A helical minibinder against a MarR family regulator

Target, a MarR family winged helix-turn-helix transcriptional regulator from Sporomusaceae: MLTHQFLREVGAVARCVQSLSDVTFKKLTLQRGQFVFLTRICENPGIHLLELSHLLKVDKATTTKAVQKLEAEGYVRKVQNLEDKRMYQLFPTVRAEEAYPELIAEENRYLACCFAGMTKEEQVLAETLLRRIRENIEAEWLEWKTGKGGKAHENS

Starting design, a 71-residue minibinder with two helices: SKKEKQKLIVGGNVAIARLRRFLVEERERRRAASAGGSGSSEASNAIFDAIVDPIFEIFEELERAFDRLAQ

Folding the sequences together gives this model.
Amino acid sequence: MLTHQFLREVGAVARCVQSLSDVTFKKLTLQRGQFVFLTRICENPGIHLLELSHLLKVDKATTTKAVQKLEAEGYVRKVQNLEDKRMYQLFPTVRAEEAYPELIAEENRYLACCFAGMTKEEQVLAETLLRRIRENIEAEWLEWKTGKGGKAHENS
Amino acid sequence: SKKEKQKLIVGGNVAIARLRRFLVEERERRRAASAGGSGSSEASNAIFDAIVDPIFEIFEELERAFDRLAQ
């Protein structure tokens, strides 16, 4: 018997926001959650691909594909690391910086919808509790992600 | 050294990105303020754009120079 509906509620919220964002940003040629990669690169110019993967909790292969598409659409530049040619640092273009305010305004609109009827204290508490939940599951996800190359590799 | 060159390349690209963002945000702020359709505000924004667009081209030239330095 399921003990809590919490994870199903989180999933429903994420899917609603994803679907709305995909429609809104179709004119920017951004699809299927690509906007989260773009906003994080705008906010963290010079971020490494692996850091971006960890920040968004998305596997490296998926992150690589998203970044390649953003680069092809003119939103992102890759700068190869001189000390490790396998590493790239990611930078926003002028097109990305022009899109960024619209992306953030849309996210703020969804936040206002999500928090409708909630006090500021409730909003802060919800964010605090969700962060703690994310940190708890993140340990499991990080174990899987690094252990996929380690413990799972050893057993295979 | 490679470490010093890498620091210069990254630092330069970060500086360009942050300054570009400032200029884009200022341009958007000016456009929003002139949404009432004032001819004087529209002319002022055209002058601002005429200054900023060459700066964006310079940023792109600098980015290409950093790419060449990284080779």
């Amino acid at each position: 018997m399921l003990t809590h509906q919490f994870l199903r509620e989180v999933g429903a919220v994420a899917r609603c926001v994803q679907s709305l964002s995909d429609v809104t940003f179709k004119k920017l040629t951004l699809q299927r959650g690509q906007f989260v990669f773009l906003t994080r690169i705008c906010e963290n110019p010079g971020i490494h691909l692996l850091e971006l993967s960890h920040l968004l909790k998305v596997d490296k292969a998926t992150t690589t594909k998203a970044v390649q598409k953003l680069e092809a659409e003119g939103y992102v530049r890759k700068v190869q690391n001189l000390e490790d040619k396998r590493m790239y640092q990611l930078f926003p273009t002028v097109r990305a910086e022009e899109a960024y305010p619209e992306l953030i305004a849309e996210e703020n609109r969804y936040l206002a919808c999500c928090f409708a009827g909630m006090t500021k204290e409730e909003q802060v508490l919800a964010e605090t509790l969700l962060r703690r939940i994310r940190e708890n599951i993140e340990a499991e996800w990080l174990e899987w992600k690094t252990g996929k190359g380690g413990k799972a590799h050893e057993n295979s | 050294s490679k470490k010093e060159k890498q620091k210069l390349i990254v630092g330069g690209n970060v500086a360009i990105a942050r300054l570009r963002r400032f200029l884009v945000e200022e341009r958007e702020r000016r456009r929003a303020a002139s949404a009432g359709g004032s001819g004087s505000s529209e002319a002022s924004n055209a002058i601002f754009d005429a200054i900023v667009d060459p700066i964006f081209e310079i940023f792109e030239e600098l980015e290409r120079a950093f790419d060449r330095l990284a080779q």

The site on the target runs from a loop bearing Asn81 and Leu82, across strands carrying Arg77, Gln89 and Phe91, to Cys42, Pro45 and a helix spanning Val94 to Pro101. The binder's first helix lies along this surface, and its second helix reaches the target's Arg77 and Val94. Every structure and binding outcome here is computed, not measured. Each variant is made from the template, the best design so far, and compared with it.

The first variant is p.Ile9Val/p.Arg21Asp. Binder Ile9 only grazes the target's Val79 and Leu82, whereas Arg21 lies against target Glu97 and Tyr100 and hydrogen-bonds to Tyr100 and the Cys42 backbone. The pair is predicted to be very harmful, and no reliable pose emerges. Aspartate probably cannot reach those partners and brings negative charge toward Glu97, though the two edits are not separated.

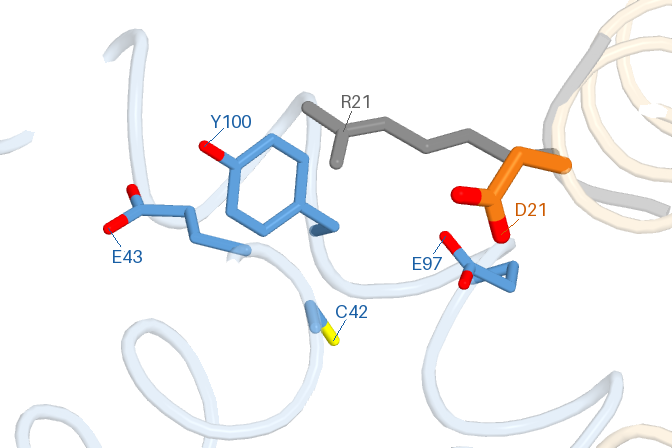
The p.Arg21Asp edit, overlaid on the template's pose near target Cys42, Glu97 and Tyr100, with the old side chain gray, the new one orange and target residues blue. Throughout, dashed lines are the polar contacts of just the one model drawn; the text follows the consensus of the predictions, so the two can differ.

In p.Lys5Gln/p.Arg20Lys/p.Arg21Ile, Arg21 changes along with Lys5, which rests on target Leu82, and Arg20, which hydrogen-bonds to the target's Pro92 backbone and touches Thr93, Val94 and Glu97. This variant is far less likely to bind, by the model, and its placement is uncertain. One plausible cause is that isoleucine cannot make the side-chain hydrogen bonds of Arg21.

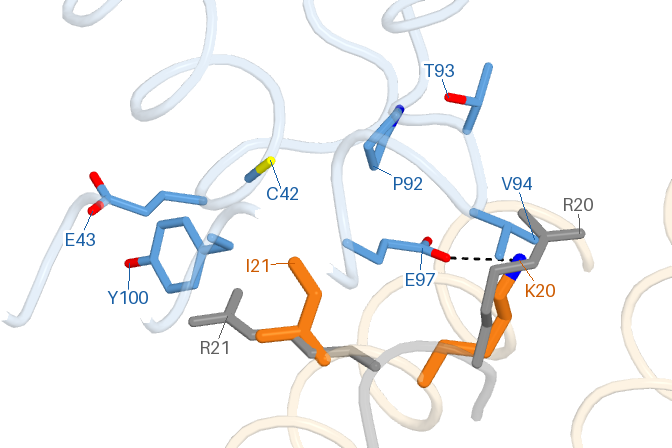
The p.Arg21Ile and p.Arg20Lys edits near target Cys42, Pro92, Glu97 and Tyr100.

The variant p.Asn13Arg/p.Val24Arg replaces Asn13, which hydrogen-bonds to target Arg77 and touches Phe91, and Val24, which sits on target Glu97 and Glu98. It underperforms badly in silico, with no dependable pose. Arginine might seem suited to the glutamates, but both edits add bulk, and position 13 now offers a positive charge to Arg77.

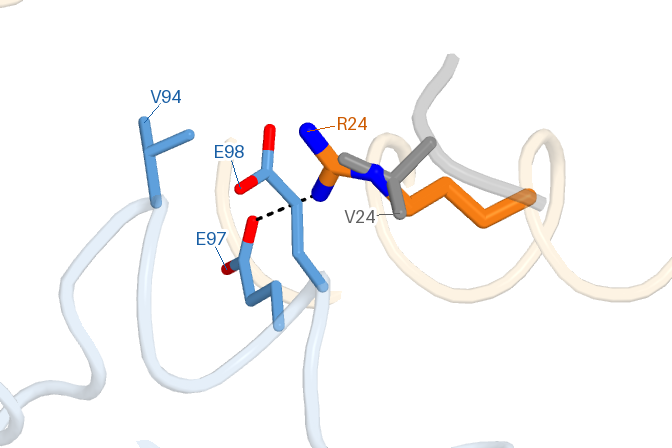
The p.Val24Arg edit near target Val94, Glu97 and Glu98.

In p.Asn13Arg/p.Arg18Leu/p.Ala70Gly, the same edit at 13 joins changes to Arg18, which lies on target Pro45, and Ala70, which skims target Leu82 and Lys85. The set is computed to be strongly unfavorable and again lacks a trustworthy pose. Suspicion falls on the shared Arg13, although glycine may also weaken the second helix.

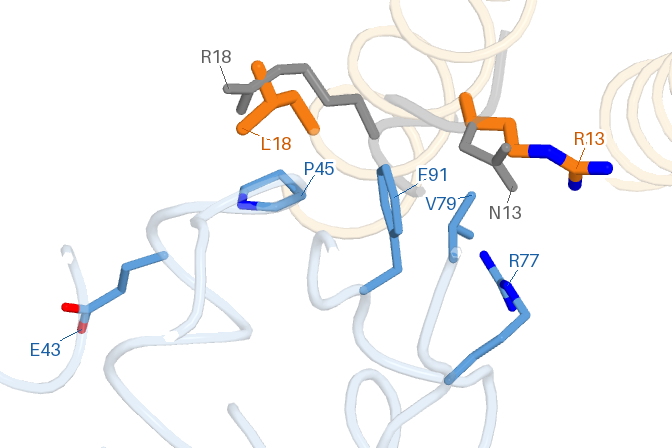
The p.Asn13Arg and p.Arg18Leu edits near target Pro45, Arg77 and Phe91.

Next comes p.Arg20Ser/p.Pro54Ser/p.Glu57Arg. Binder Arg20 spans the target's Pro92 to Glu97, while Pro54 and Glu57 have no lasting contact with the target. The variant is predicted to bind more tightly and becomes the template. Ser20 only brushes Val94 and Glu97, and the other new residues make no steady contact, so the bond to Pro92 appears dispensable. Removing a proline may steady the second helix, or a smaller residue at 20 may ease the fit, but no edit can be credited alone.

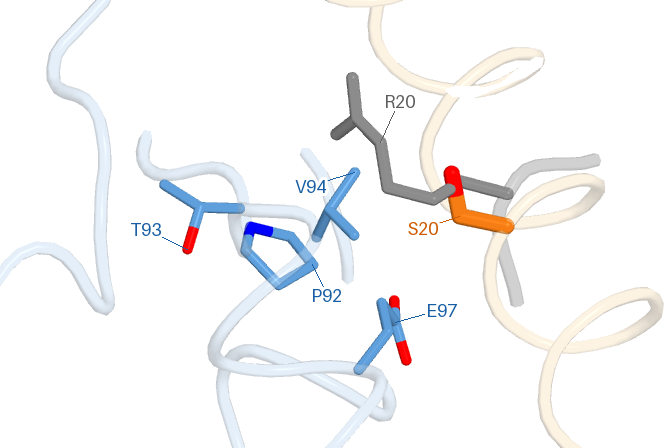
The p.Arg20Ser edit near target Pro92, Thr93, Val94 and Glu97.

The edits p.Arg18Ala/p.Glu63Arg alter Arg18, over target Pro45, and Glu63, which forms a salt bridge with target Arg77. Weaker binding is predicted. Ala18 makes no steady contact, and Arg63 lies against Arg77, like charge beside like. Binder Lys3 picks up target Glu83, but Lys5 leaves Leu82 and Val14 leaves Pro45. Repulsion and the uncovering of Pro45 may both contribute.

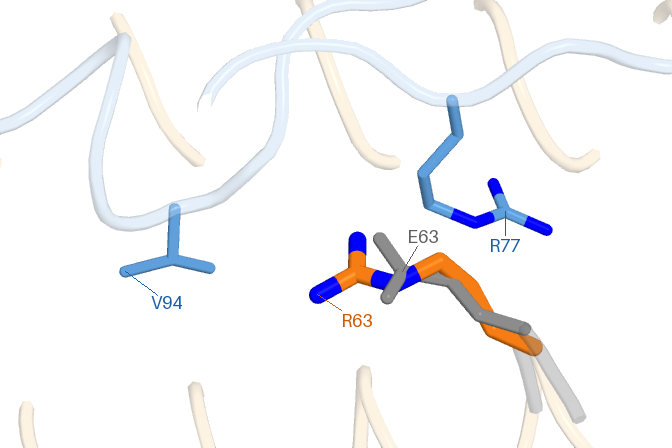
The p.Glu63Arg edit near target Arg77 and Val94.

With p.Ile9Met/p.Val10Ala/p.Glu63Lys, Glu63 changes together with Ile9, now resting on target Leu82, and Val10, which touches target Gln89. By the model, binding is much less likely, and no pose is convincing. Lysine presumably faces repulsion from Arg77, while alanine offers less surface to the target's strands.

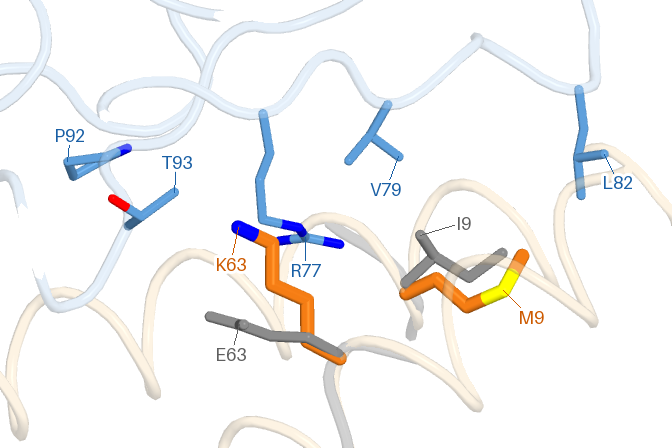
The p.Glu63Lys and p.Ile9Met edits, overlaid on the template's pose near target Arg77, Val79 and Leu82.

In p.Gln6His/p.Phe56Leu, the outgoing Gln6 touches target Asn81 and hydrogen-bonds to Gln89 and the Leu82 backbone, and Phe56 covers target Val94. This combination is predicted to be highly harmful, leaving the binder without a settled position. Leucine may cover Val94 less well than an aromatic ring does, but the loss cannot be assigned to either edit.

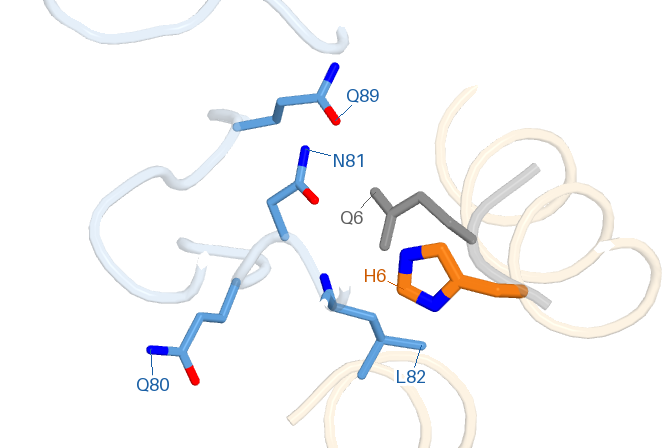
The p.Gln6His edit, overlaid on the template's pose near target Asn81, Leu82 and Gln89.

The variant p.Gln6Leu/p.Arg21Tyr/p.Phe56Asn changes the same two residues and also Arg21, which in this template bonds to the target's Cys42 backbone and forms a salt bridge with Glu97. It underperforms by a wide margin in silico, and its pose is unresolved. Tyrosine lacks the charge for that bridge and asparagine is a poor match for nonpolar Val94, either of which could matter.

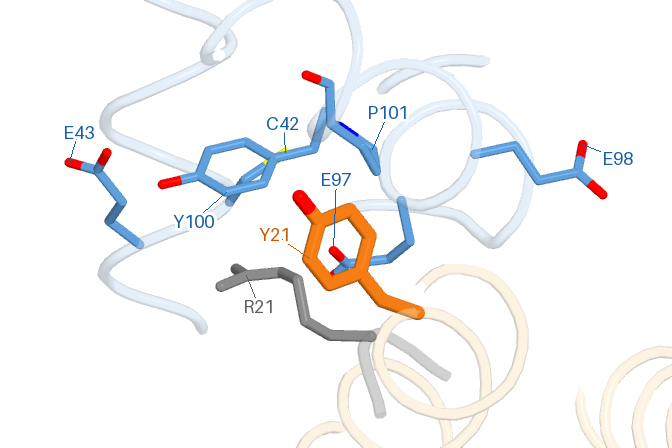
The p.Arg21Tyr edit, overlaid on the template's pose near target Cys42, Glu97 and Tyr100.

The pair p.Val10Thr/p.Glu63Asp makes conservative changes to the residues facing target Gln89 and Arg77, respectively. It is computed to be very unfavorable, with no credible pose. Threonine keeps valine's shape but adds polarity, and aspartate keeps the charge but shortens the reach. Shape or charge alone may therefore be insufficient at one or both positions.

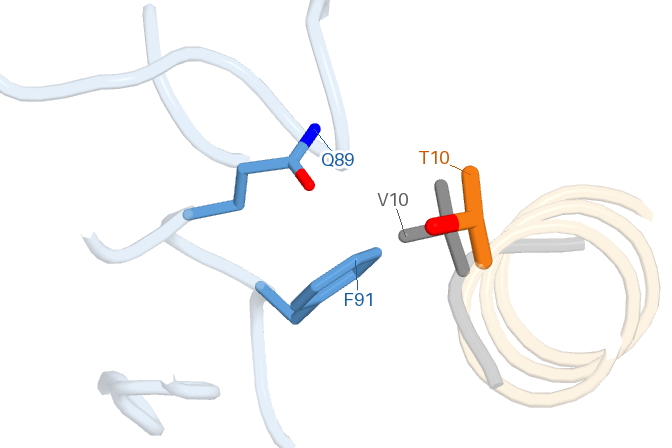
The p.Val10Thr edit, overlaid on the template's pose near target Gln89 and Phe91.

In p.Asn13Leu/p.Arg21Leu/p.Val24Met, nonpolar residues replace the binder's hydrogen-bonding partners for target Arg77 and Cys42, and the valine over target Glu97 and Glu98 grows longer. Far weaker binding is predicted, and the complex is poorly defined. Added hydrophobic surface probably cannot repay the loss of polar bonds beside these charged residues.

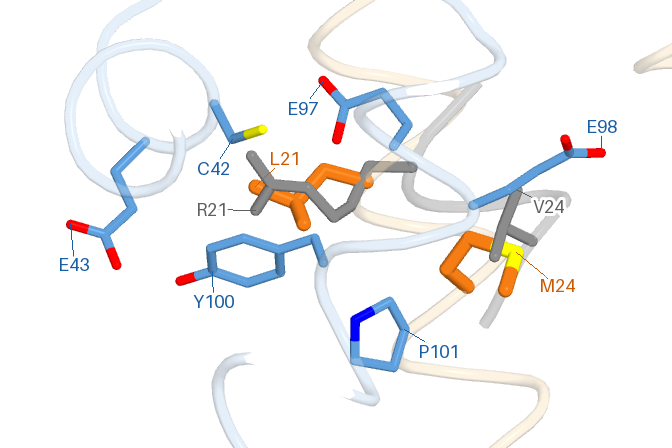
The p.Arg21Leu and p.Val24Met edits near target Cys42, Glu97, Glu98 and Tyr100.

The variant p.Glu28Asp/p.Glu63Asp shortens two glutamates, Glu28 on target Pro101 and Glu63 against target Arg77. It is much less likely to bind, by the model, which finds no reliable placement. Asp63 has now appeared in two such variants, suggesting that length matters there, though Asp28 may also lose touch with Pro101.

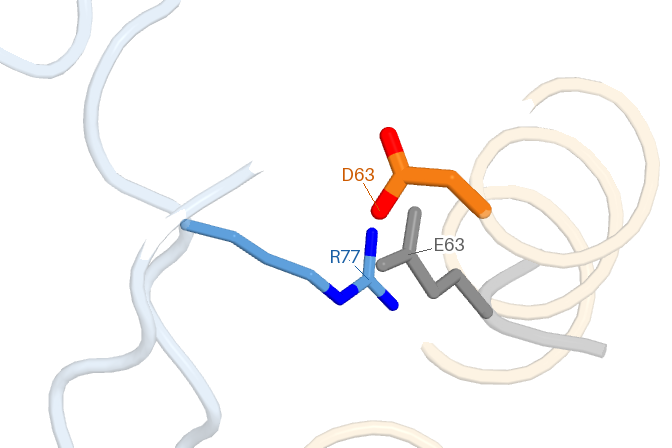
The p.Glu63Asp edit near target Arg77.

In p.Asn13Ser/p.Glu28Ile, the edited residues are Asn13, by target Arg77 and Phe91, and Glu28, on target Pro101. The variant outperforms the template in silico and takes its place. Ser13 keeps both the hydrogen bond to Arg77 and the contact with Phe91, and Ile28 rests on Pro101. Binder Val10 gains target Phe91, Phe56 gains Glu98 and Glu60 gains Val94, while Glu63 loses its salt bridge with Arg77. A smaller polar residue and a nonpolar partner for the proline ring may together let the helices settle closer. The bridge from Glu63 appears not to be essential.

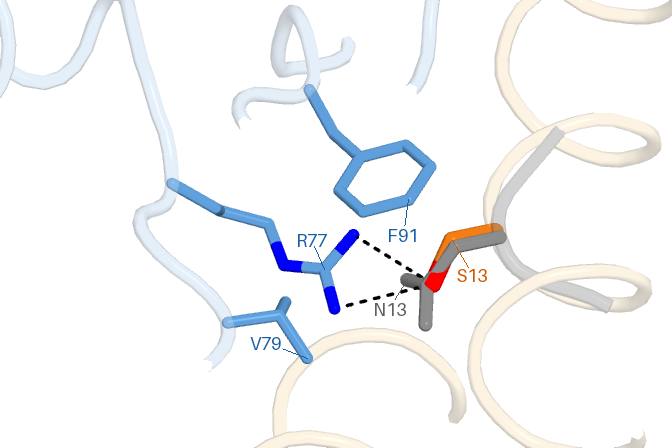
The p.Asn13Ser edit near target Arg77, Val79 and Phe91.

The edits p.Gln6His/p.Glu25Asp affect Gln6, which touches target Asn81 and Leu82 and bonds to the Leu82 backbone, and Glu25, which has no steady target contact. Together they are predicted to be very harmful. His6 retains only the packing on Leu82, and Asp25 remains out of contact. Binder Lys5 leaves Leu82 and Arg27 loses its salt bridge with target Glu98, while Ile9 gains target Val79 and Glu63 gains Thr93. Both ends of the first helix seem to loosen, but which edit is responsible is unclear.

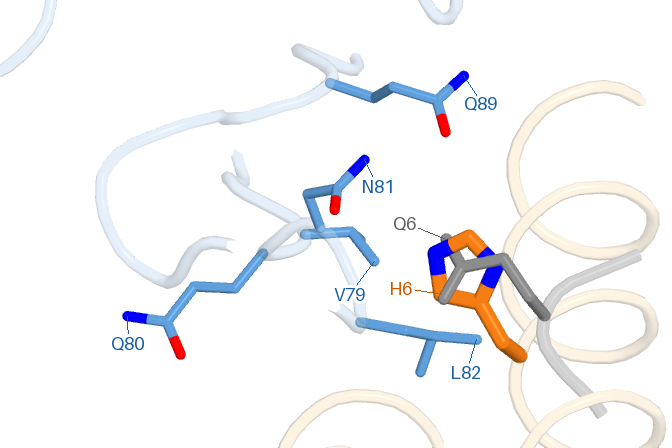
The p.Gln6His edit near target Asn81, Leu82 and Gln89.

In p.Glu25Asp/p.Phe66Leu, the same edit at 25 accompanies a change to Phe66, which only grazes target Arg77. The pair is predicted to be harmless but offers no clear gain, so the template stays. Leu66 makes similarly slight contact, Asp25 makes no steady one, and Glu63 picks up target Thr93. Both positions probably tolerate these edits because they contribute little to the interface.

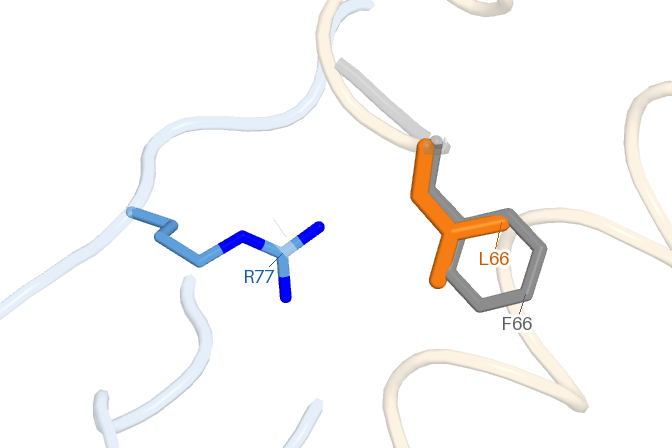
The p.Phe66Leu edit near target Arg77.

The variant p.Lys5Asp/p.Val10Trp replaces Lys5, on target Leu82, and Val10, on target Phe91. It is predicted to bind much more weakly. Trp10 touches both Gln89 and Phe91 and hydrogen-bonds to Gln89, and again Ile9 gains Val79 and Glu63 gains Thr93. However, Asp5 has no steady contact and Gln6 leaves target Asn81. The large ring may shift the helix against the loop, or the short aspartate may simply fail to hold it.

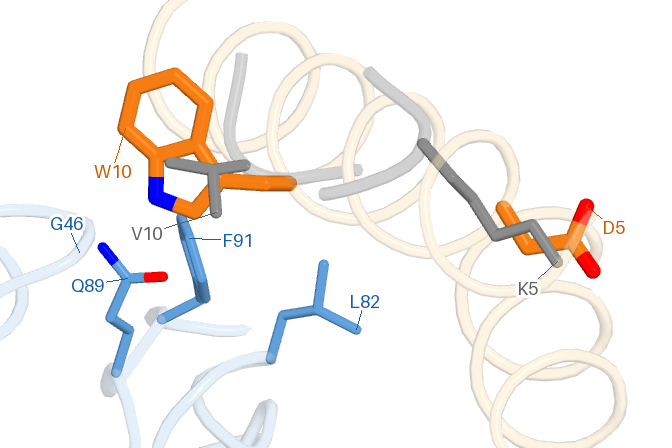
The p.Val10Trp and p.Lys5Asp edits near target Leu82, Gln89 and Phe91.

In p.Lys3Glu/p.Gln6His, Lys3, which skims target Glu83, changes along with Gln6 at the target's Leu82 loop. The variant performs about as well as the template in silico and is not carried forward. Glu3 brushes Leu82, and His6 packs there without the backbone bond. The other shifts resemble those of p.Gln6His/p.Glu25Asp, except that Arg27 keeps its bridge to target Glu98. His6 and Asp25 are thus each tolerated in another pairing, and the contacts do not fully explain their poor showing together.

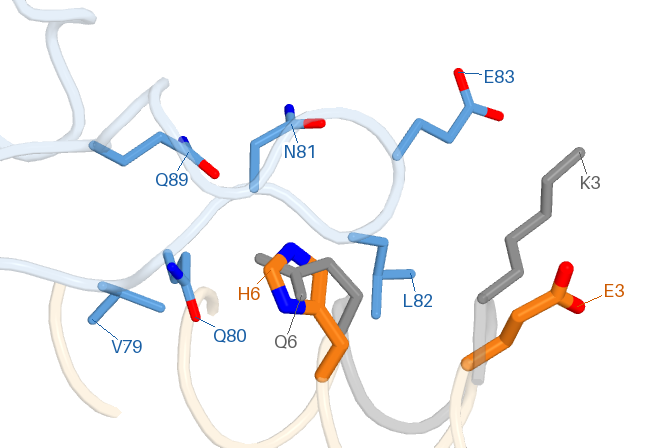
The p.Gln6His and p.Lys3Glu edits near target Asn81, Leu82 and Glu83.

The best design carries p.Asn13Ser/p.Arg20Ser/p.Glu28Ile/p.Pro54Ser/p.Glu57Arg. It is far more likely to bind than the starting design, by the model, and its interface is predicted with confidence.

Final design: SKKEKQKLIVGGSVAIARLSRFLVEERIRRRAASAGGSGSSEASNAIFDAIVDSIFRIFEELERAFDRLAQ

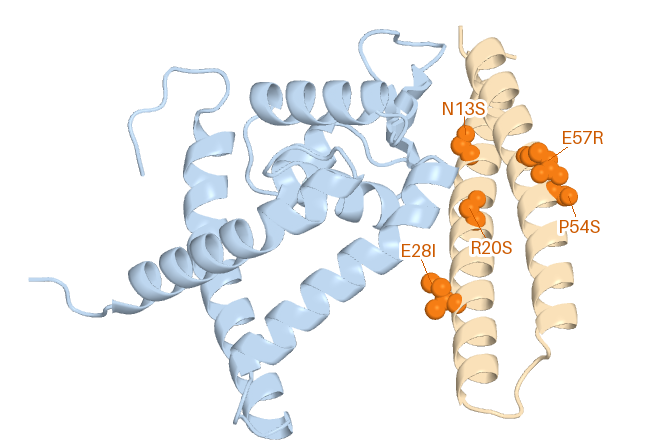
The final complex, with the target pale blue, the binder pale orange and side chains that differ from the start shown as orange spheres.

Because the edits come in groups, the preferences of this target are inferences. The predictions favor a first helix that lays compact side chains on the target's rings: valine at 10 and a small polar residue such as serine at 13 on Phe91, Val14 and Ala17 on Pro45, and Val24 and a nonpolar residue such as Ile28 on Pro101. Longer charged residues supply the polar anchors. Binder Arg21 engages target Cys42, Glu97 and Tyr100, and every variant replacing it fares far worse in silico. Binder Arg27 pairs with target Glu98, while serine suffices at 20. Binder Lys5 and Gln6 meet the target's Leu82 loop, although histidine can be tolerated at 6.

On the second helix, the predictions favor Phe56 over target Val94, with full-length Glu63 and a salt-bridging Asp67 beside target Arg77. They argue against positive charge at 13 or 63 near that arginine, a shortened acid at 63, longer side chains at 24, and smaller, more polar or much bulkier replacements for Val10.